Target, a phage protein from Bacteroidota: MGLQEKRAAKSIEEQYLANYQEEINEIVGKSLPITINWDTFEFDYIKFVPSVCLQRLTDGLREVCKDDMGKEAVQEGVNSIEVYCIPNEGAEAKKELKLEDGVFSLTACWGGHHSGYFIDITIREYLENNL

Starting design, a 68-residue minibinder: MEPLTEEEAEELRQRIYELVEIIDKRYGKGSKEAEDRASYLAYVRDLVKVGDEEAYKKFLEIEKELRQ

Here is the predicted structure of the unmutated complex.
Amino acid sequence: MGLQEKRAAKSIEEQYLANYQEEINEIVGKSLPITINWDTFEFDYIKFVPSVCLQRLTDGLREVCKDDMGKEAVQEGVNSIEVYCIPNEGAEAKKELKLEDGVFSLTACWGGHHSGYFIDITIREYLENNL
Amino acid sequence: MEPLTEEEAEELRQRIYELVEIIDKRYGKGSKEAEDRASYLAYVRDLVKVGDEEAYKKFLEIEKELRQ
Repeated sequence: MGLQEKRAAKSIEEQYLANYQEEINEIVGKSLPITINWDTFEFDYIKFVPSVCLQRLTDGLREVCKDDMGKEAVQEGVNSIEVYCIPNEGAEAKKELKLEDGVFSLTACWGGHHSGYFIDITIREYLENNL
Repeated sequence: MEPLTEEEAEELRQRIYELVEIIDKRYGKGSKEAEDRASYLAYVRDLVKVGDEEAYKKFLEIEKELRQ
């Protein structure tokens, strides 16, 4: 990862991630650490992380946690969140949501083709079907 | 147009849930057509939230077509 990518990532972490982390912790009712794997991001997509990744993740989690059963399921089933980026391959991108061993991984081209990443509804439904 | 307030953005998100249900019924839940249409609608929503007037006009066109 080059210098411009490192500077952009640091800026996102300082300006946005702390606030999203605090909001998600409040929604879920526990500390649920989020790691963004910046080494997988090309420079042009780093700027989209707050608006199309973190916001949609937050909105999906808010819906799952609206009732006590959903909130408890996330508390018991999700211990950490990992975000990865993949190249922009349009609508055919091999994006993935995966919950394995308490790690919820979100892999997409965040900010590329509109079908290359996830909407909050899909994130919600994935969690509801796999928790 | 101005960026949406938090309350307006939440109301728009609820409207989107309704439209996605219509998309799923019309095109088949889980189909590629339904997923692409829902994803495009969410893209338009994100632009509306930051005050993009052309995106708002597009959103209204999509909503009108889906509710027919």

The site is largely helical. The target offers acidic side chains (Asp59, Glu63, Asp120, Glu125), the basic Arg56, nonpolar Ile119 and Ile121, and the polar pair His114 and Ser115. The binder meets them with its first two helices and the connecting loop. Every structure and effect on binding here is computed, not measured, and reflects how a prediction model judges the interface.

## Variant 1

Would proline in place of Arg13, serine in place of Asp46 and alanine in place of Lys49 be preferred over the starting design? No, the start is predicted to bind far better. The model cannot place this variant reliably. Likely causes include losing the salt bridges to target Glu63 and Arg56, and putting a helix-breaking proline into helix 1.

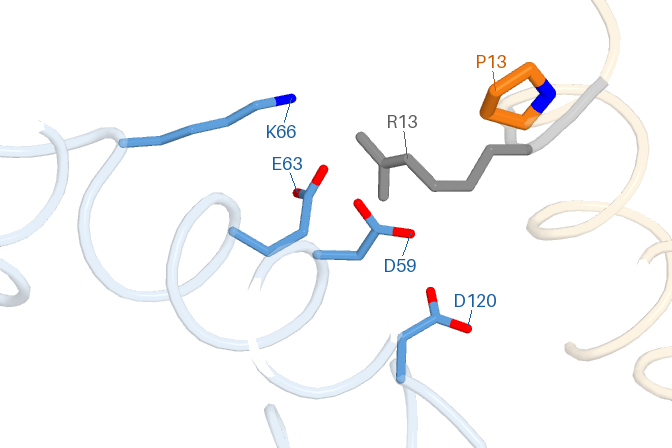
Proline (orange) in place of Arg13 (gray), overlaid on the earlier pose, with target Asp59 and Glu63 (blue). Dashes in these pictures mark polar contacts in a single prediction; some don't hold up in repeat predictions, and the text doesn't count them.

## Variant 2

How do glutamines in place of Ser39 and Ala42 affect the bound state? It is predicted to be greatly destabilised. These small helix 2 residues rest against target His114 and Ile119. Longer side chains may not fit, though no dependable complex emerges to confirm this.

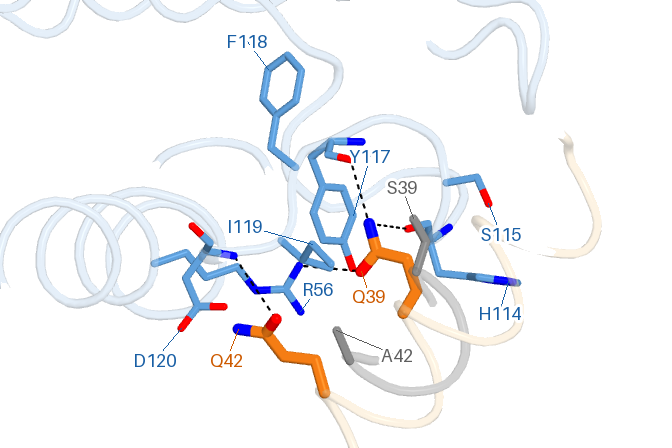
Glutamines in place of Ser39 and Ala42, with target His114 and Ile119.

## Variant 3

Does binding get worse or better with alanine in place of Glu10, arginine in place of Lys49 and glutamate in place of Val50? Far better, the model predicts, and this becomes the running best. Ala10 removes a negative charge near target Glu63. Where lysine only grazes target Gln55, arginine lies against it and pairs with target Asp59. Glu50 brushes target Ser51, and binder Arg13 gains a salt bridge to target Asp59. Better charge matching is plausible, but no single mutation can take the credit.

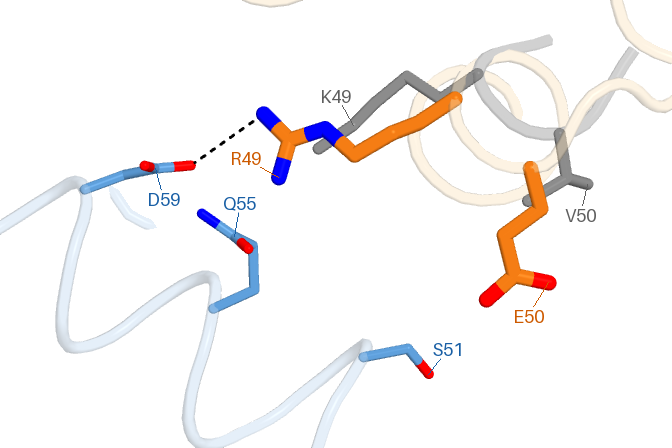
Arginine in place of Lys49 and glutamate in place of Val50, with target Ser51, Gln55 and Asp59.

## Variant 4

Does glutamine in place of Tyr43 disrupt association? Yes, predicted association is weaker. Both side chains reach target His114 from helix 2, but an aromatic ring probably gives the histidine a better packing surface.

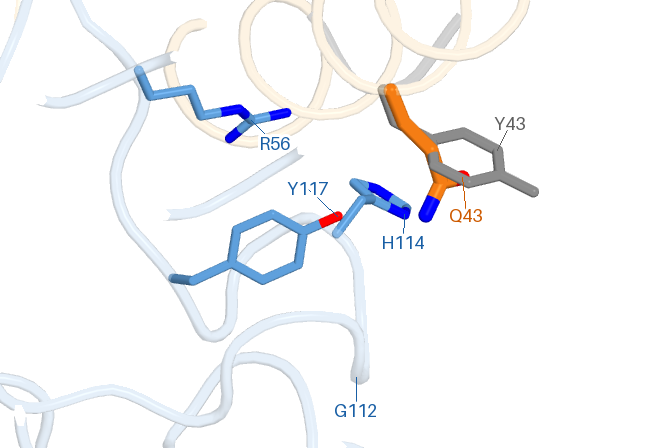
Glutamine in place of Tyr43, with target His114 and Tyr117.

## Variant 5

Would lysines in place of Arg13, Tyr17 and Arg45 compromise the binder's hold? Yes, a severe loss is predicted, with no trustworthy placement. The arginines pair with target Asp59 and Asp120, while the tyrosine covers target Glu63 and Ile121. Lysine is positive too, but may substitute poorly for arginine's broad hydrogen-bonding group or tyrosine's ring.

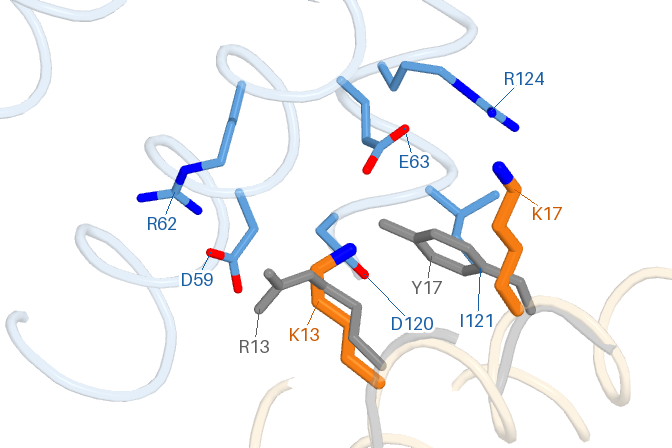
Lysines in place of Arg13 and Tyr17, with target Asp59, Glu63 and Ile121.

## Variant 6

Would valine in place of Ile16 be preferred over the running best? Yes, it is predicted to bind far better, and it is carried forward. Neither side chain at this helix 1 position touches the target consistently, so the contacts do not explain the gain.

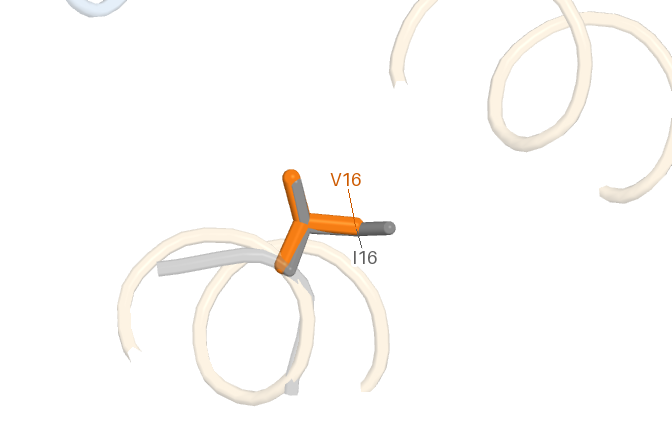
Valine in place of Ile16, with no target residue near enough to draw.

## Variant 7

What do phenylalanine in place of Tyr17 and glycine in place of Ala42 do to the bound state? They greatly destabilise it in the model. The ring stays on target Ile121 but trades target Glu63 for Arg124. Glycine gives up packing against target Ile119, while its backbone hydrogen-bonds to target Arg56. Its flexibility may also loosen helix 2.

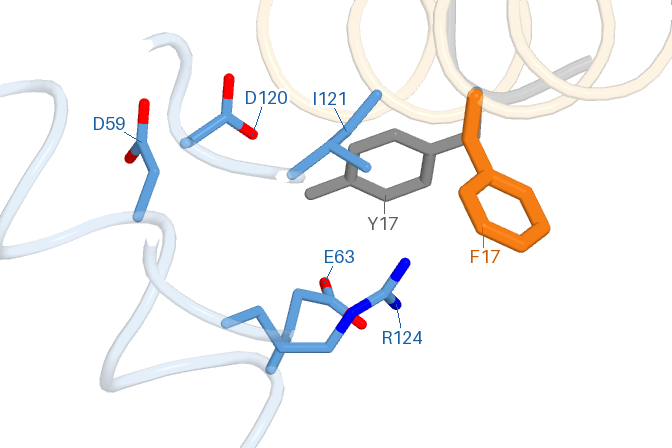
Phenylalanine in place of Tyr17, with target Glu63, Ile121 and Arg124.

## Variant 8

Is binding worse or better with tyrosine in place of Lys29, isoleucine in place of Ala38 and threonine in place of Arg49? Far worse, by prediction, and the binding geometry becomes uncertain. The mutations remove side chains that pair with target Glu125 and hydrogen-bond to target Gln55, and may crowd target Ile119.

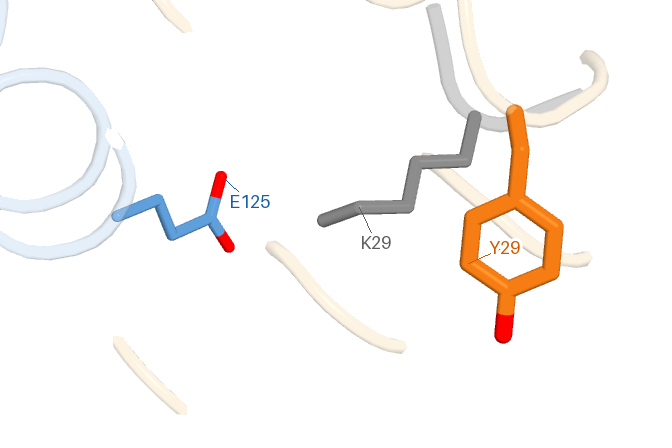
Tyrosine in place of Lys29, overlaid on the earlier pose, with target Glu125.

## Variant 9

Does asparagine in place of Lys29 disrupt association? Yes, the computed association weakens. The loop lysine forms a salt bridge with target Glu125, whereas the shorter, neutral asparagine finds no lasting partner. That charge pair therefore seems useful.

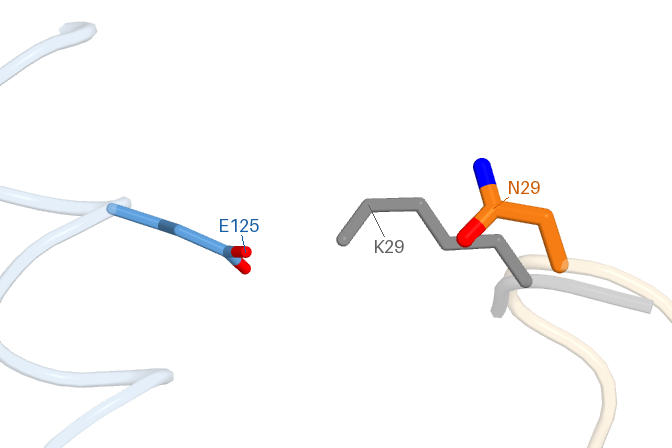
Asparagine in place of Lys29, with target Glu125.

## Variant 10

Would phenylalanine in place of Tyr17, on its own, compromise the hold? Yes, the hold is expected to loosen. Without its hydroxyl, the ring keeps target Ile121 but loses target Glu63. The drop is smaller than in variant 7, suggesting that binder Gly42 adds harm there.

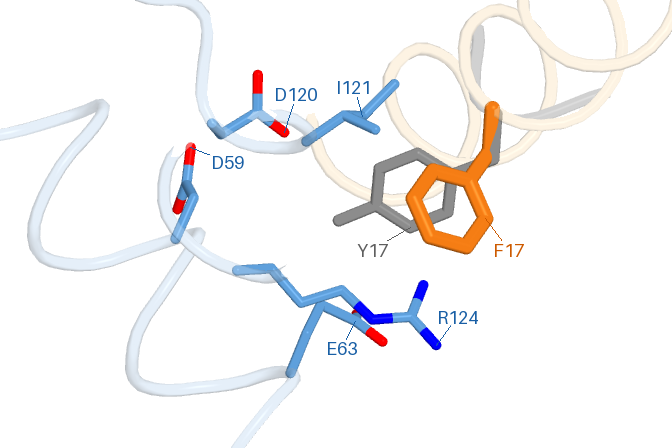
Phenylalanine in place of Tyr17, with target Glu63 and Ile121.

## Variant 11

Would tyrosine in place of Ser39, glutamine in place of Ala42 and threonine in place of Arg49 be preferred? No, the running best is predicted to bind far better, and the variant has no reliable placement. As in variant 2, added bulk may clash around target His114 and Ile119, though removing the arginine that engages target Gln55 could also contribute.

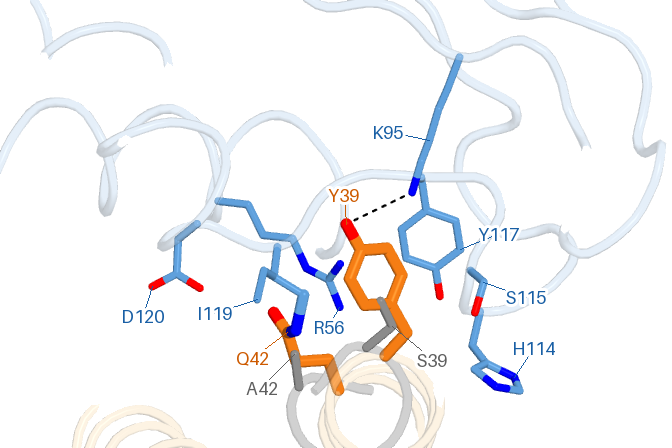
Tyrosine in place of Ser39 and glutamine in place of Ala42, with target His114, Ser115 and Ile119.

## Variant 12

How would you characterise the impact of serine in place of Tyr40 and methionine in place of Tyr43? The modelled bound state is greatly destabilised. Both tyrosines press against target His114. Methionine still does, while Ser40 offers a backbone hydrogen bond instead. Binder Ser39 gains hydrogen bonds and binder Glu6 pairs with target Arg62, but binder Asp36 loses its bond to the histidine. The new polar contacts apparently cannot replace aromatic packing.

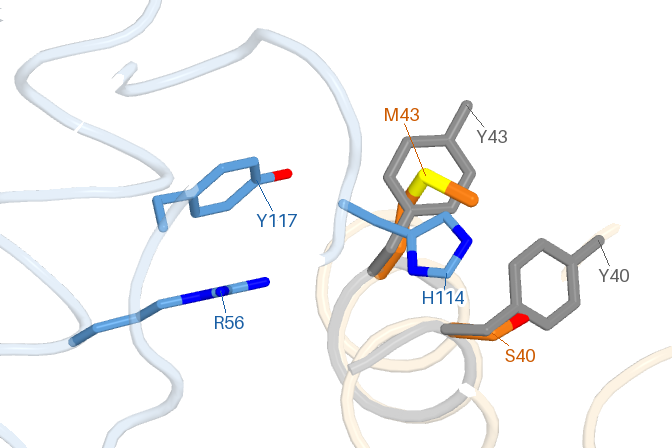
Serine in place of Tyr40 and methionine in place of Tyr43, with target His114 and Tyr117.

## Variant 13

Does binding worsen or improve with asparagine in place of Asp36, histidine in place of Arg45 and leucine in place of Arg49? It is predicted to worsen sharply. The aspartate engages target His114 and Ser115, and the arginines engage target Asp120 and Gln55. Helix 2 may lose polar anchoring, but the complex is too uncertain to tell.

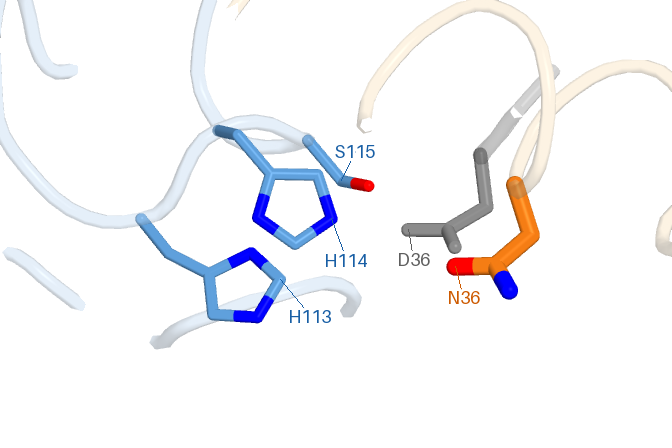
Asparagine in place of Asp36, with target His114 and Ser115.

## Variant 14

Do glutamate in place of Tyr17 and histidine in place of Glu35 disrupt association? Yes, severely, according to the prediction. Glu17 touches target Ile121 and pairs with target Arg124, but sits near target Asp120, which probably repels it. His35 turns a salt bridge with target Lys95 into a hydrogen bond, and binder Asp36 loses its bond to target His114.

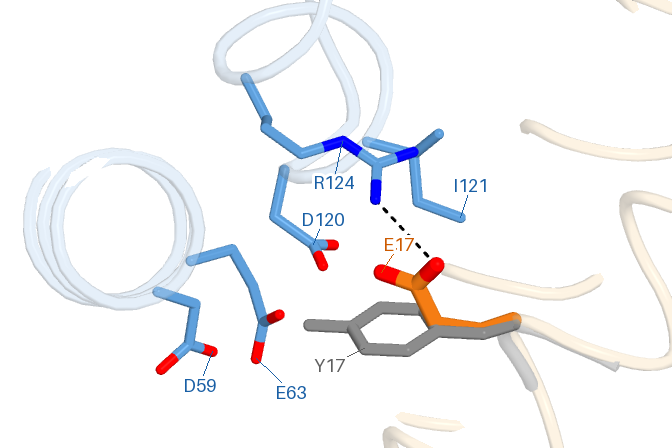
Glutamate in place of Tyr17, with target Asp120, Ile121 and Arg124.

## Variant 15

Would glutamate in place of Arg13, asparagine in place of Tyr17 and serine in place of Arg49 compromise the hold? Yes, the predicted hold is far weaker, with no convincing bound arrangement. Glu13 would bring a like charge to target Asp59, and the smaller residues would probably offer less to target Ile121 and Gln55.

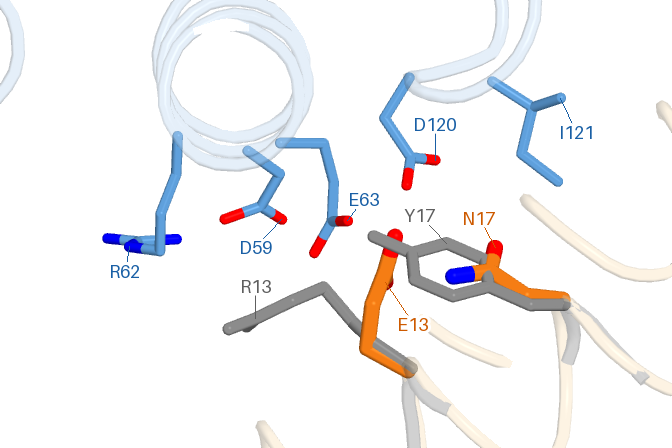
Glutamate in place of Arg13 and asparagine in place of Tyr17, overlaid on the earlier pose, with target Asp59, Glu63 and Ile121.

## Variant 16

Would lysine in place of Glu6 and glutamate in place of Asp36 be preferred? Yes, this variant is predicted to bind better and becomes the running best. Position 6, previously without a lasting contact, now grazes target Glu23. Glu36 keeps the hydrogen bond to target Ser115 but releases target His114, which bonds instead to binder Ser39 and the Tyr40 backbone. Binder Arg49 shifts from target Gln55 to the target's Ser51 backbone, and binder Glu35 loses its salt bridge to target Lys95. The rearrangement may help, but neither mutation is tested alone.

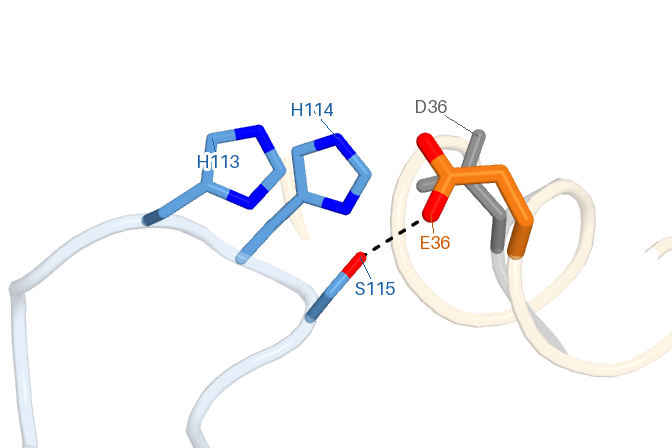
Glutamate in place of Asp36, with target His114 and Ser115.

## Variant 17

How does the bound state respond to lysine in place of Glu33, tyrosine in place of Arg45 and lysine in place of Arg49? It is predicted to be greatly destabilised. Position 33 has no regular target partner either way. The likelier costs are the lost salt bridge to target Asp120 and lost hydrogen bonds to target Ser51 and His114. These seem to outweigh new bonds from binder Tyr17 and Glu35 to target Asp120 and Lys95.

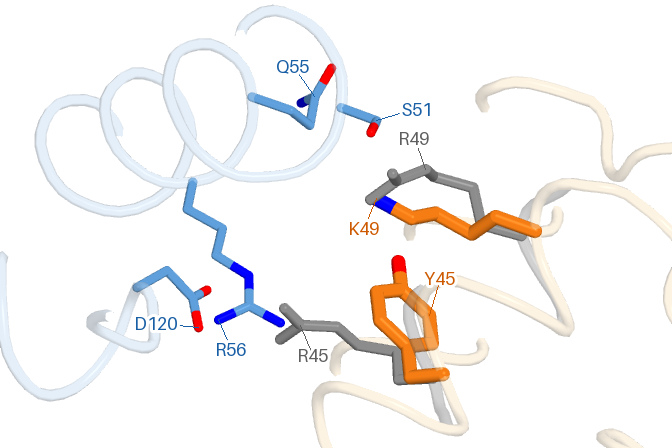
Tyrosine in place of Arg45 and lysine in place of Arg49, with target Ser51, Gln55 and Asp120.

## What the target wants

The overall best is variant 16: MEPLTKEEAAELRQRVYELVEIIDKRYGKGSKEAEERASYLAYVRDLVREGDEEAYKKFLEIEKELRQ

It carries Lys6, Ala10, Val16, Glu36, Arg49 and Glu50. Its interface is confidently modelled, and it is predicted to bind far better than the start.

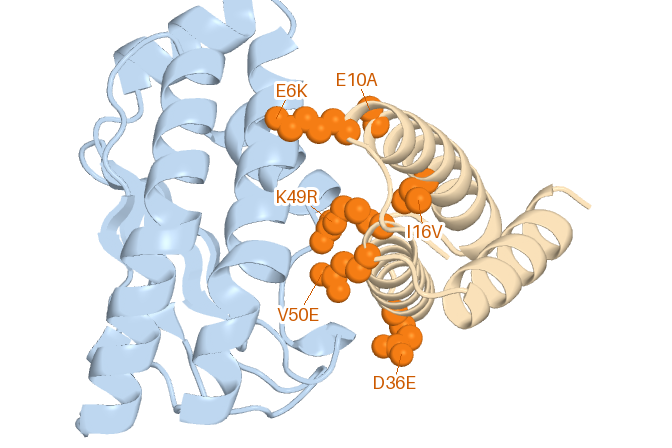
The final complex, with the target pale blue, the binder pale orange and the changed side chains as orange spheres.

On binder helix 1 and the loop, the predictions favour positive side chains facing acids: Arg13 at target Asp59 and Lys29 at target Glu125. Binder Tyr17 and Val20 cover target Ile121, with tyrosine preferred to phenylalanine. Valine is favoured at binder position 16, for reasons unclear.

On binder helix 2, they favour aromatic Tyr40 and Tyr43 against target His114, and small Ser39 and Ala42 against target His114 and Ile119. Polar anchors complete the face: binder Glu36, Arg45, Asp46 and Arg49 meet target Ser115, Asp120, Arg56 and Ser51, respectively.

The predictions argue against bulk at binder positions 39 and 42, proline or glycine at helical contacts, acids facing target acids, and replacing the interface arginines. These warnings come from combined mutations, so they are less certain than the individually tested preferences for Val16, Tyr17, Lys29 and Tyr43.